Student: The target is a type II toxin-antitoxin system RelE/ParE family toxin from Gammaproteobacteria: MGNQSTTIRITKTFDNTVDSAISHLALYTNEDDVIDRVIALINHFETHVLDNPYIYSRCIELTQLGVASVREFNYDGFRILYEVQKNRDDSLTIEVLLLLLQNQSIQNQLIEHCLLYK

The starting design is this 71-residue minibinder: QPFNFNLFVNDPVLSRLYFKYIENGKVKKEVAEEFVKQVKEVAKKKGDKDWLEFIEEREKEAEEKGLIKPQ

Folding the sequences together gives this model.
């Protein structure tokens, strides 16, 4: 039994939300410390989702809005929203959608970053 | 200790953050050298000239600070 092939794809929207989150937190704390936290967040996320893409629960807020495909990773006051896509050959692609701070509205972030209108 | 920075070498925004992490002295020299090698290879394969130029500028800065070996 070999490992199922799993690939992570970073979206442009995720990139934008990474920059936004760092810029926001840097108003209140040392930017280098924020970067350290994001590095740790990304390392932890990659390690665990490559091992088990379904390890984290579905995002309740989006499920209540009728979108059940999005999962949520919570770490150190951050939230990463992602989806697991099954490819034709049964390999998996993890599509990383958003980085949010714990208090951010998912709906406003989706509208601002054009996920709902794209 | 394996060099596991796969996402950081495959994305321009994350690579920028990792260079800041290196420049802040958080990364051992040999790990930083491997990161720079890998991210350059990815940027060249993708043909992203702006990203490659950024990488080369950050590489030069890291060399000047003694954080990686000169080329």
């Amino acid at each position: 039994m070999g490992n199922q092939s799993t690939t992570i794809r970073i979206t442009k929207t995720f990139d934008n939300t990474v920059d936004s989150a760092i810029s926001h937190l840097a108003l209140y704390t040392n930017e280098d410390d924020v970067i350290d936290r994001v590095i740790a967040l990304i390392n932890h996320f990659e390690t665990h989702v490559l091992d088990n893409p379904y390890i984290y629960s579905r995002c309740i807020e989006l499920t209540q809005l009728g979108v059940a495909s999005v999962r949520e990773f919570n770490y150190d006051g951050f939230r990463i929203l992602y989806e697991v896509q099954k490819n034709r050959d049964d390999s998996l692609t993890i599509e990383v959608l958003l980085l949010l701070l714990q208090n951010q509205s998912i709906q406003n972030q989706l509208i601002e970053h054009c996920l709902l209108y794209k | 200790q394996p060099f596991n920075f796969n996402l950081f070498v495959n994305d321009p925004v994350l690579s920028r953050l990792y260079f800041k992490y290196i420049e802040n002295g958080k990364v051992k020299k040999e790990v930083a050298e491997e990161f720079v090698k890998q991210v350059k290879e990815v940027a060249k394969k993708k043909g992203d000239k702006d990203w490659l130029e950024f990488i080369e500028e950050r590489e030069k800065e890291a060399e000047e600070k003694g954080l990686i070996k000169p080329q």

Where do they meet?

Tutor: The binder's opening loop and first helix cover a hydrophobic patch formed by the target's strand residues I8 and I10 and helical residues V18, I22, I35, I39 and I42. Acidic target residues, including D15, D19, D32, D36 and E46, line the rim. All structures and binding effects here are model predictions, so experiments might show otherwise. Each mutant is compared with the reference, the best design so far.

Student: What happens with A to L at binder position 62, in the third helix, where A62 has no lasting contact with the target?

Tutor: The mutant is predicted to bind more tightly and becomes the reference. L62 also stays clear of the target, so contacts don't explain the gain.

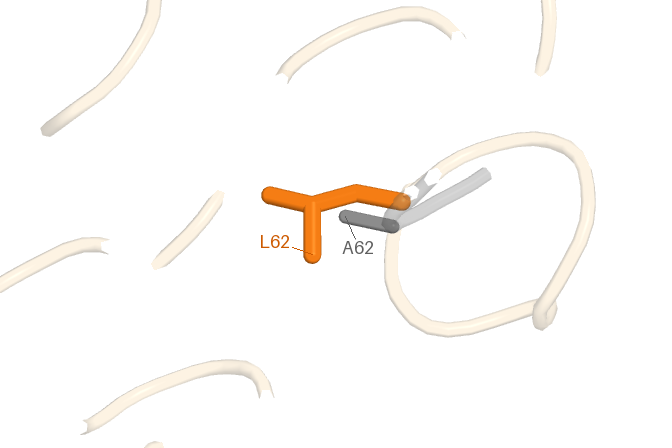
A to L at position 62, with no target residue near enough to draw; close-ups show old side chains in gray, new ones in orange and target residues in blue. Throughout, dashed lines are the polar contacts of just the one model drawn; the text goes by what most predictions agree on, which may be fewer bonds.

Student: Take N to L at position 4, V to G at 13 and L to A at 17. Loop residue N4 hydrogen-bonds to target E46, while on the first helix V13 touches target D15 and L17 meets I22 and I35.

Tutor: Predicted affinity is far lower, and no reliable binding arrangement emerges. Glycine may loosen the helix and alanine covers less hydrophobic surface, but the swaps' effects are entangled.

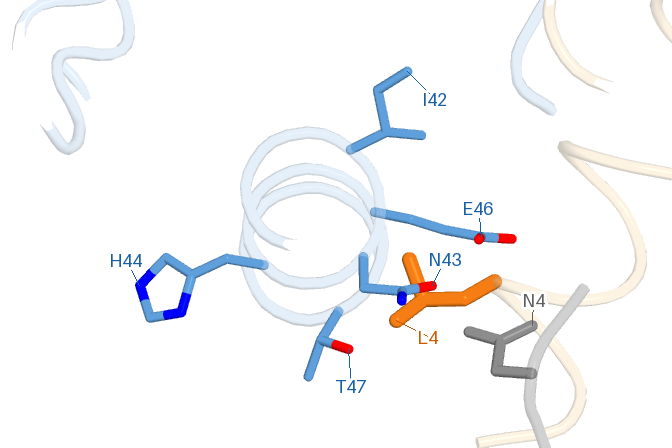
N to L at position 4, overlaid on the reference pose near target N43, E46 and T47.

Student: And N to L at position 4 alone, replacing that partner of target E46?

Tutor: It comes out behind in the prediction, though less drastically. L4 only grazes target N43. Leucine's side chain cannot hydrogen-bond, which may contribute.

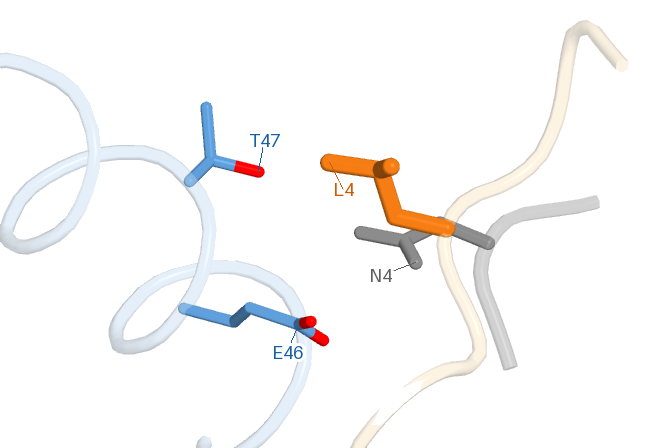
N to L at position 4, beside target E46 and T47.

Student: How about L to M at position 7, K to R at 20 and Y to F at 21? Loop residue L7 sits among target I8, I10, I42 and E46; helical K20 touches target I35, and Y21 meets D36 and I39.

Tutor: Together they are predicted to destabilize the complex greatly, leaving its geometry uncertain. Each looks conservative, and this mutant cannot show which matters.

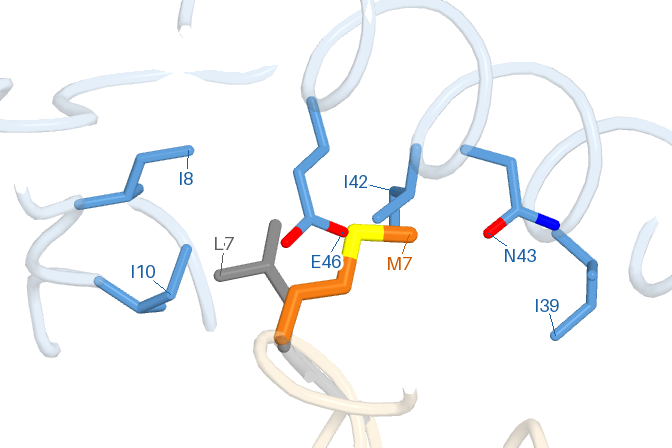
L to M at position 7, overlaid on the reference pose among target I8, I10, I42 and E46.

Student: R16, on the binder's first helix, forms a salt bridge with target D19. What does R to W at position 16 do?

Tutor: The mutant is predicted to bind worse. W16 merely brushes target I22 and E31. Binder L17 shifts from target I22 toward V38 and I39, and binder N24 loses its hydrogen bond to target D32. Losing a positive charge on this acidic rim is a likely cost.

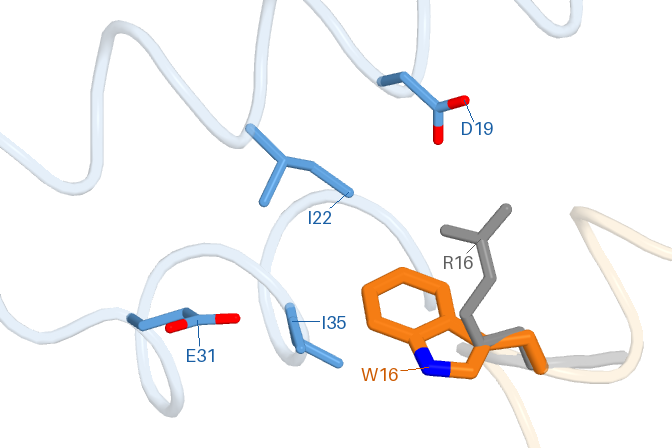
R to W at position 16, with target D19, I22, E31 and I35.

Student: What about N to D at position 4, where the amide bonds to target E46?

Tutor: It is predicted to bind much more weakly. The binder settles in a different pose, with D4 making a backbone hydrogen bond to target H113. Repulsion from target E46 may disfavor the original arrangement.

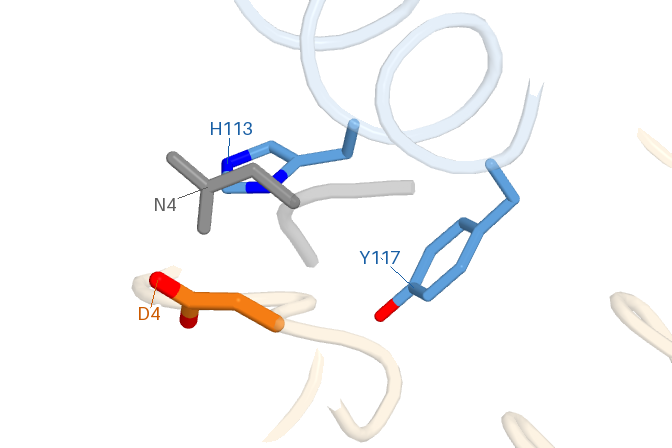
N to D at position 4, with the old binder overlaid on the mutant's pose near target H113 and Y117.

Student: Consider L to I at position 7, nestled against target I8, I10, I42 and E46.

Tutor: Predicted affinity is about the same, so the reference stays. I7 keeps those neighbors and adds a backbone hydrogen bond to target E46, while binder N4 loses its own. Similar size and hydrophobicity probably make the two interchangeable.

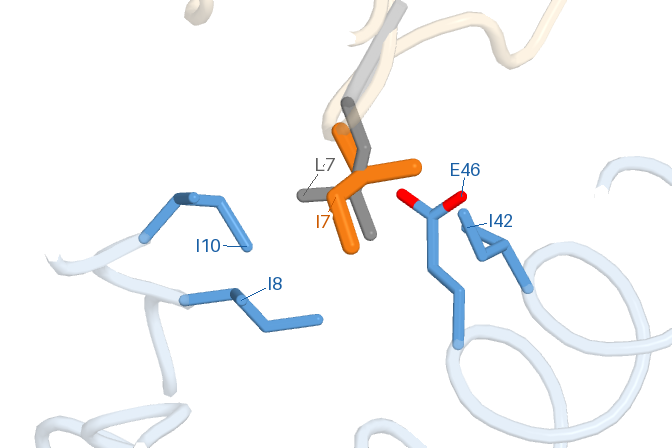
L to I at position 7, among target I8, I10, I42 and E46.

Student: Binder loop residue D11 touches target I10 and lies near the like-charged D15. How does D to F at position 11 fare?

Tutor: It falls far behind in the prediction, with no dependable placement on the target. Although the swap removes a possible repulsion, this spot just before the helix may need a polar side chain or lack room for a ring.

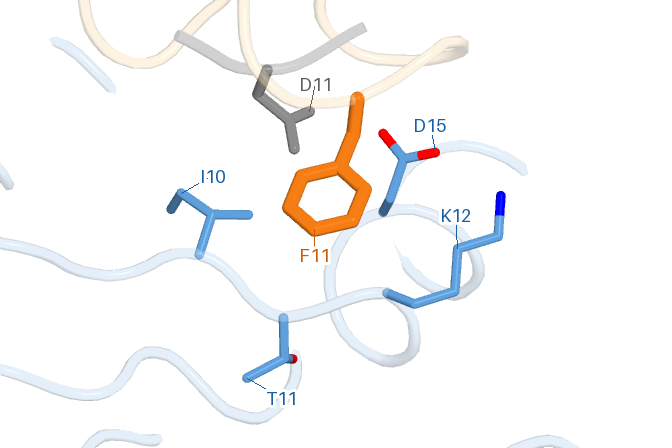
D to F at position 11, near target I10, T11, K12 and D15.

Student: And N to Q at position 10? That loop asparagine makes no persistent target contact.

Tutor: This swap is predicted to stabilize the complex, and it joins L62 in the reference. Q10 lightly touches target I8. Its extra length may bring the amide within reach of the strand, though so faint a contact explains little.

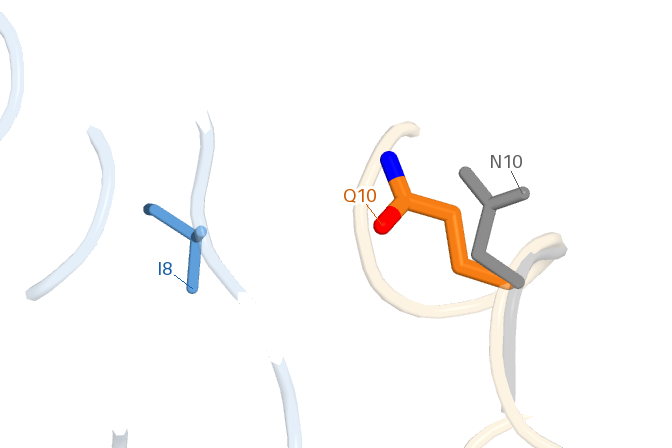
N to Q at position 10, beside target I8.

Student: Suppose we combine Q to K at position 1, L to H at 14 and L to K at 17. Q1 is free of the target, helical L14 rests on target I10 and I42, and L17 on I22 and I35.

Tutor: The mutant is predicted to bind far worse, and its position is unresolved. Putting polar side chains against the hydrophobic patch is the likely trouble, though no swap is isolated.

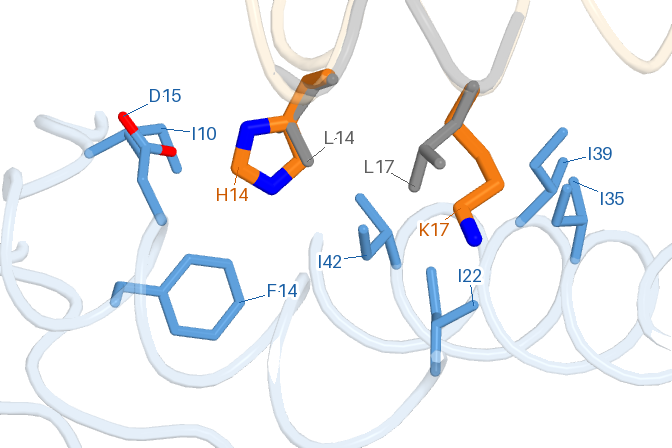
L to H at position 14 and L to K at 17, overlaid on the reference pose near target I10, I22, I35 and I42.

Student: What of F to N at position 3, D to E at 11 and V to N at 13? Loop residue F3 skims target N43, D11 touches target I10 near D15, and V13 leans on D15.

Tutor: Predicted affinity is higher, and all three enter the reference. N3 has no regular target contact, while E11 touches target I10 and D15 despite the like charge. N13 hydrogen-bonds with target D15 through side chain and backbone, and touches D19. Binder Q10 now bonds to the backbone of target I8 and I10. These bonds plausibly help, but no single swap can take the credit.

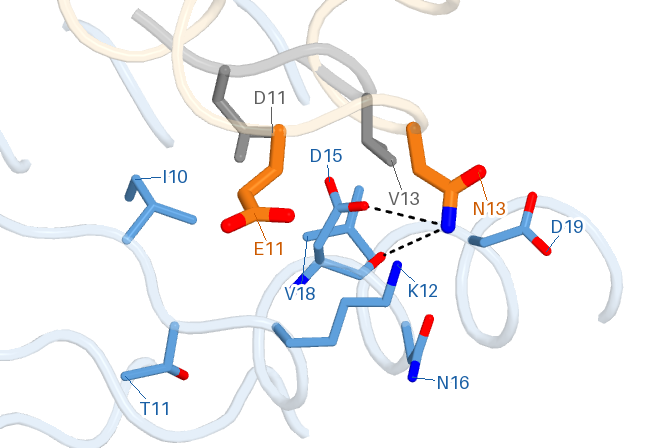
V to N at position 13 and D to E at 11, near target I10, D15 and D19.

Student: Then take F to Y at position 8, Q to E at 10 and K to Y at 20. Loop residue F8 covers target I39 and I42, Q10 bonds to the target strand, and K20 pairs with target E31 while touching I35.

Tutor: The prediction puts this mutant far behind, without a trustworthy pose. It could suffer from a hydroxyl on the hydrophobic patch, the loss of Q10's hydrogen-bond donor, the lost salt bridge, or several of these.

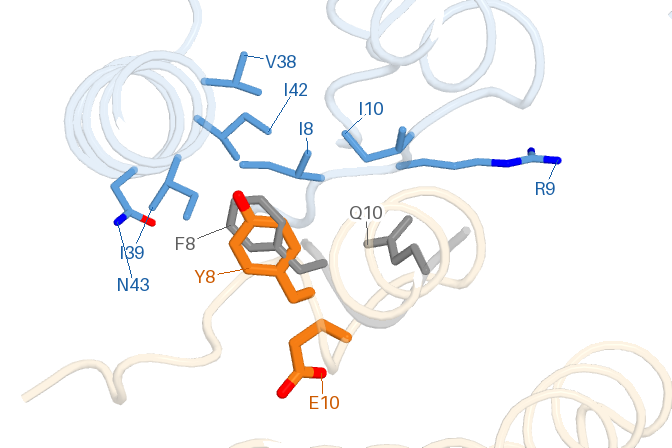
F to Y at position 8 and Q to E at 10, near target I8, I10, I39 and I42.

Student: What does F to I at position 8 do, given that the ring spans target I39 and I42?

Tutor: It is predicted to destabilize the complex sharply. Binder I8 touches target I42 but misses I39, and binder R16 loses its salt bridge with target D19. New contacts elsewhere apparently don't compensate. The site seems to need the ring's reach as well as its hydrophobicity.

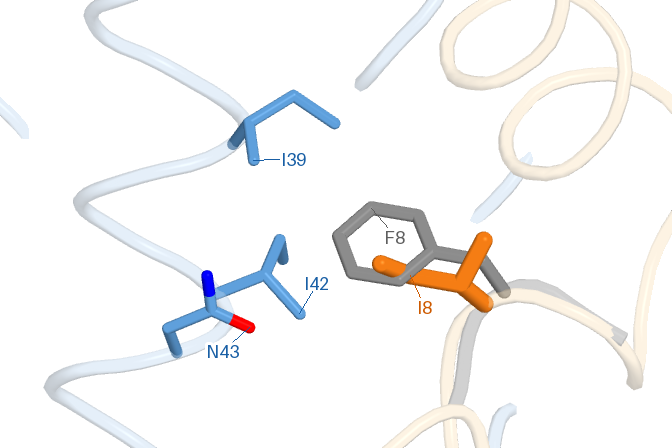
F to I at position 8, with target I39, I42 and N43.

Student: Binder P12, at the start of the first helix, only brushes target D15. What about P to A at position 12?

Tutor: Predicted affinity is much lower. The pose changes, and A12 keeps no target contact. So light a touch hardly explains this; proline may instead fix the turn from loop into helix.

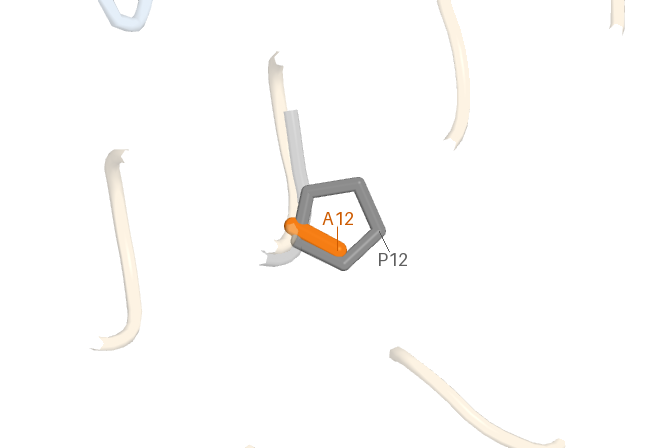
P to A at position 12, with the old binder overlaid on the mutant's pose and no target residue near enough to draw.

Student: How does K to R at position 20 fare alone, where lysine pairs with target E31 and touches I35?

Tutor: It comes out level in the prediction and isn't kept. R20 still touches target I35 but pairs with D32, and binder L17 loses contact with target V38 and I39. Either long, positive side chain seems to find an acidic partner.

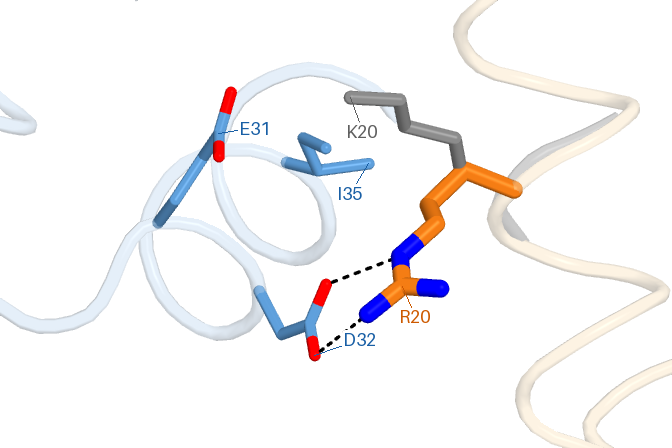
K to R at position 20, with target E31, D32 and I35.

Student: And L to I at position 7 in the current reference, where leucine still meets target I8, I10, I42 and E46?

Tutor: Again it is predicted to bind about as well, and leucine stays. I7 keeps the same neighbors, consistent with a pocket that accepts either shape.

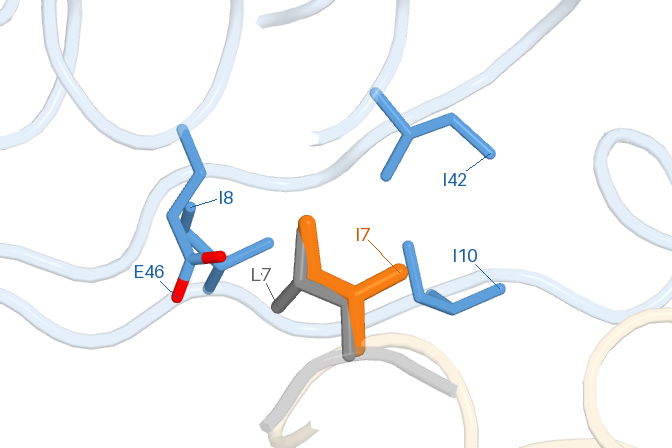
L to I at position 7, surrounded by target I8, I10, I42 and E46.

Student: What about N to Y at position 4, the hydrogen-bond partner of target E46?

Tutor: Predicted affinity is essentially unchanged, so asparagine remains. Y4 just skims target N43, with no bond to E46. That bond thus looks dispensable, and its loss alone is unlikely to explain the earlier leucine result.

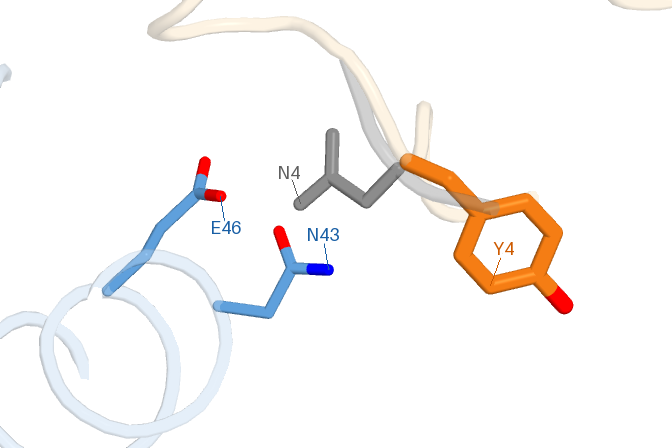
N to Y at position 4, beside target N43 and E46.

Student: And L to F at position 7, in that pocket of target I8, I10, I42 and E46?

Tutor: The mutant is predicted to bind more weakly. F7 keeps those contacts and also reaches target F14, F45 and V96. The ring may crowd the pocket, so touching more residues need not mean fitting better.

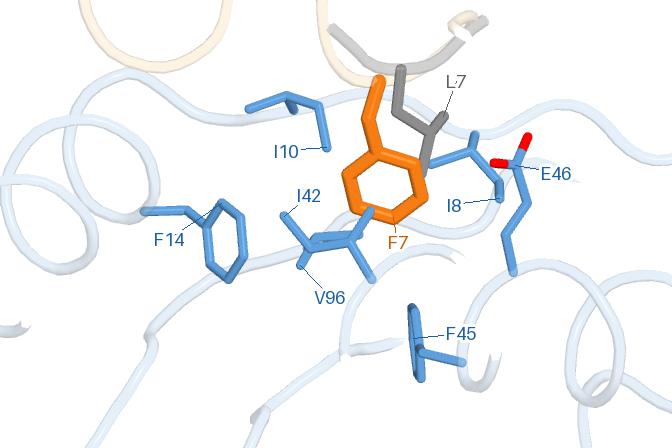
F in place of L at position 7, among target I8, I10, F14, I42, F45, E46 and V96.

Student: Which design is best overall?

Tutor: The one carrying N3, Q10, E11, N13 and L62. It is predicted to bind far better than the start, with a confidently modelled interface: QPNNFNLFVQEPNLSRLYFKYIENGKVKKEVAEEFVKQVKEVAKKKGDKDWLEFIEEREKELEEKGLIKPQ

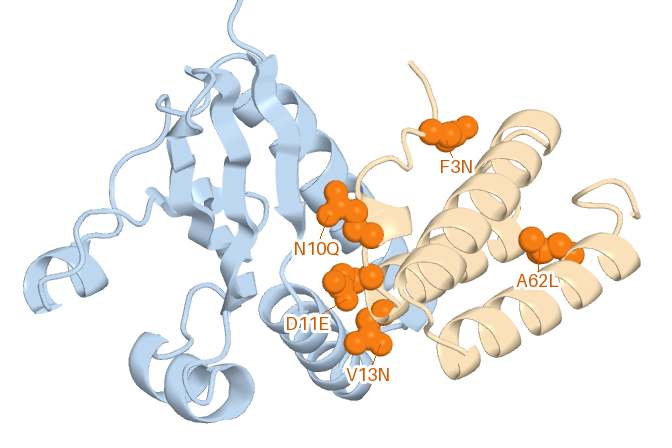
The whole final complex, with the target pale blue, the binder pale orange and side chains that differ from the start as orange spheres.

Student: So what does this target want from a binder?

Tutor: The predictions favor a closely fitted hydrophobic center: leucine or isoleucine at binder position 7, phenylalanine at 8, and probably the leucines at 14 and 17, though those change only in combinations. Binder Y21 adds cover over target I39.

Around that center, they favor polar partners. Binder Q10 bonds to the target strand, and N13, alongside E11, meets target D15. Arginine at 16 and lysine or arginine at 20 match the acidic rim, as do the untested N24 and K26 at target D32 and D36. Proline at 12 and leucine at 62 are favored too, perhaps for the binder's own shape.

The predictions argue against aspartate or leucine at 4, phenylalanine at 7 or 11, isoleucine at 8, alanine at 12, tryptophan at 16 and, less certainly, polar side chains on the hydrophobic patch.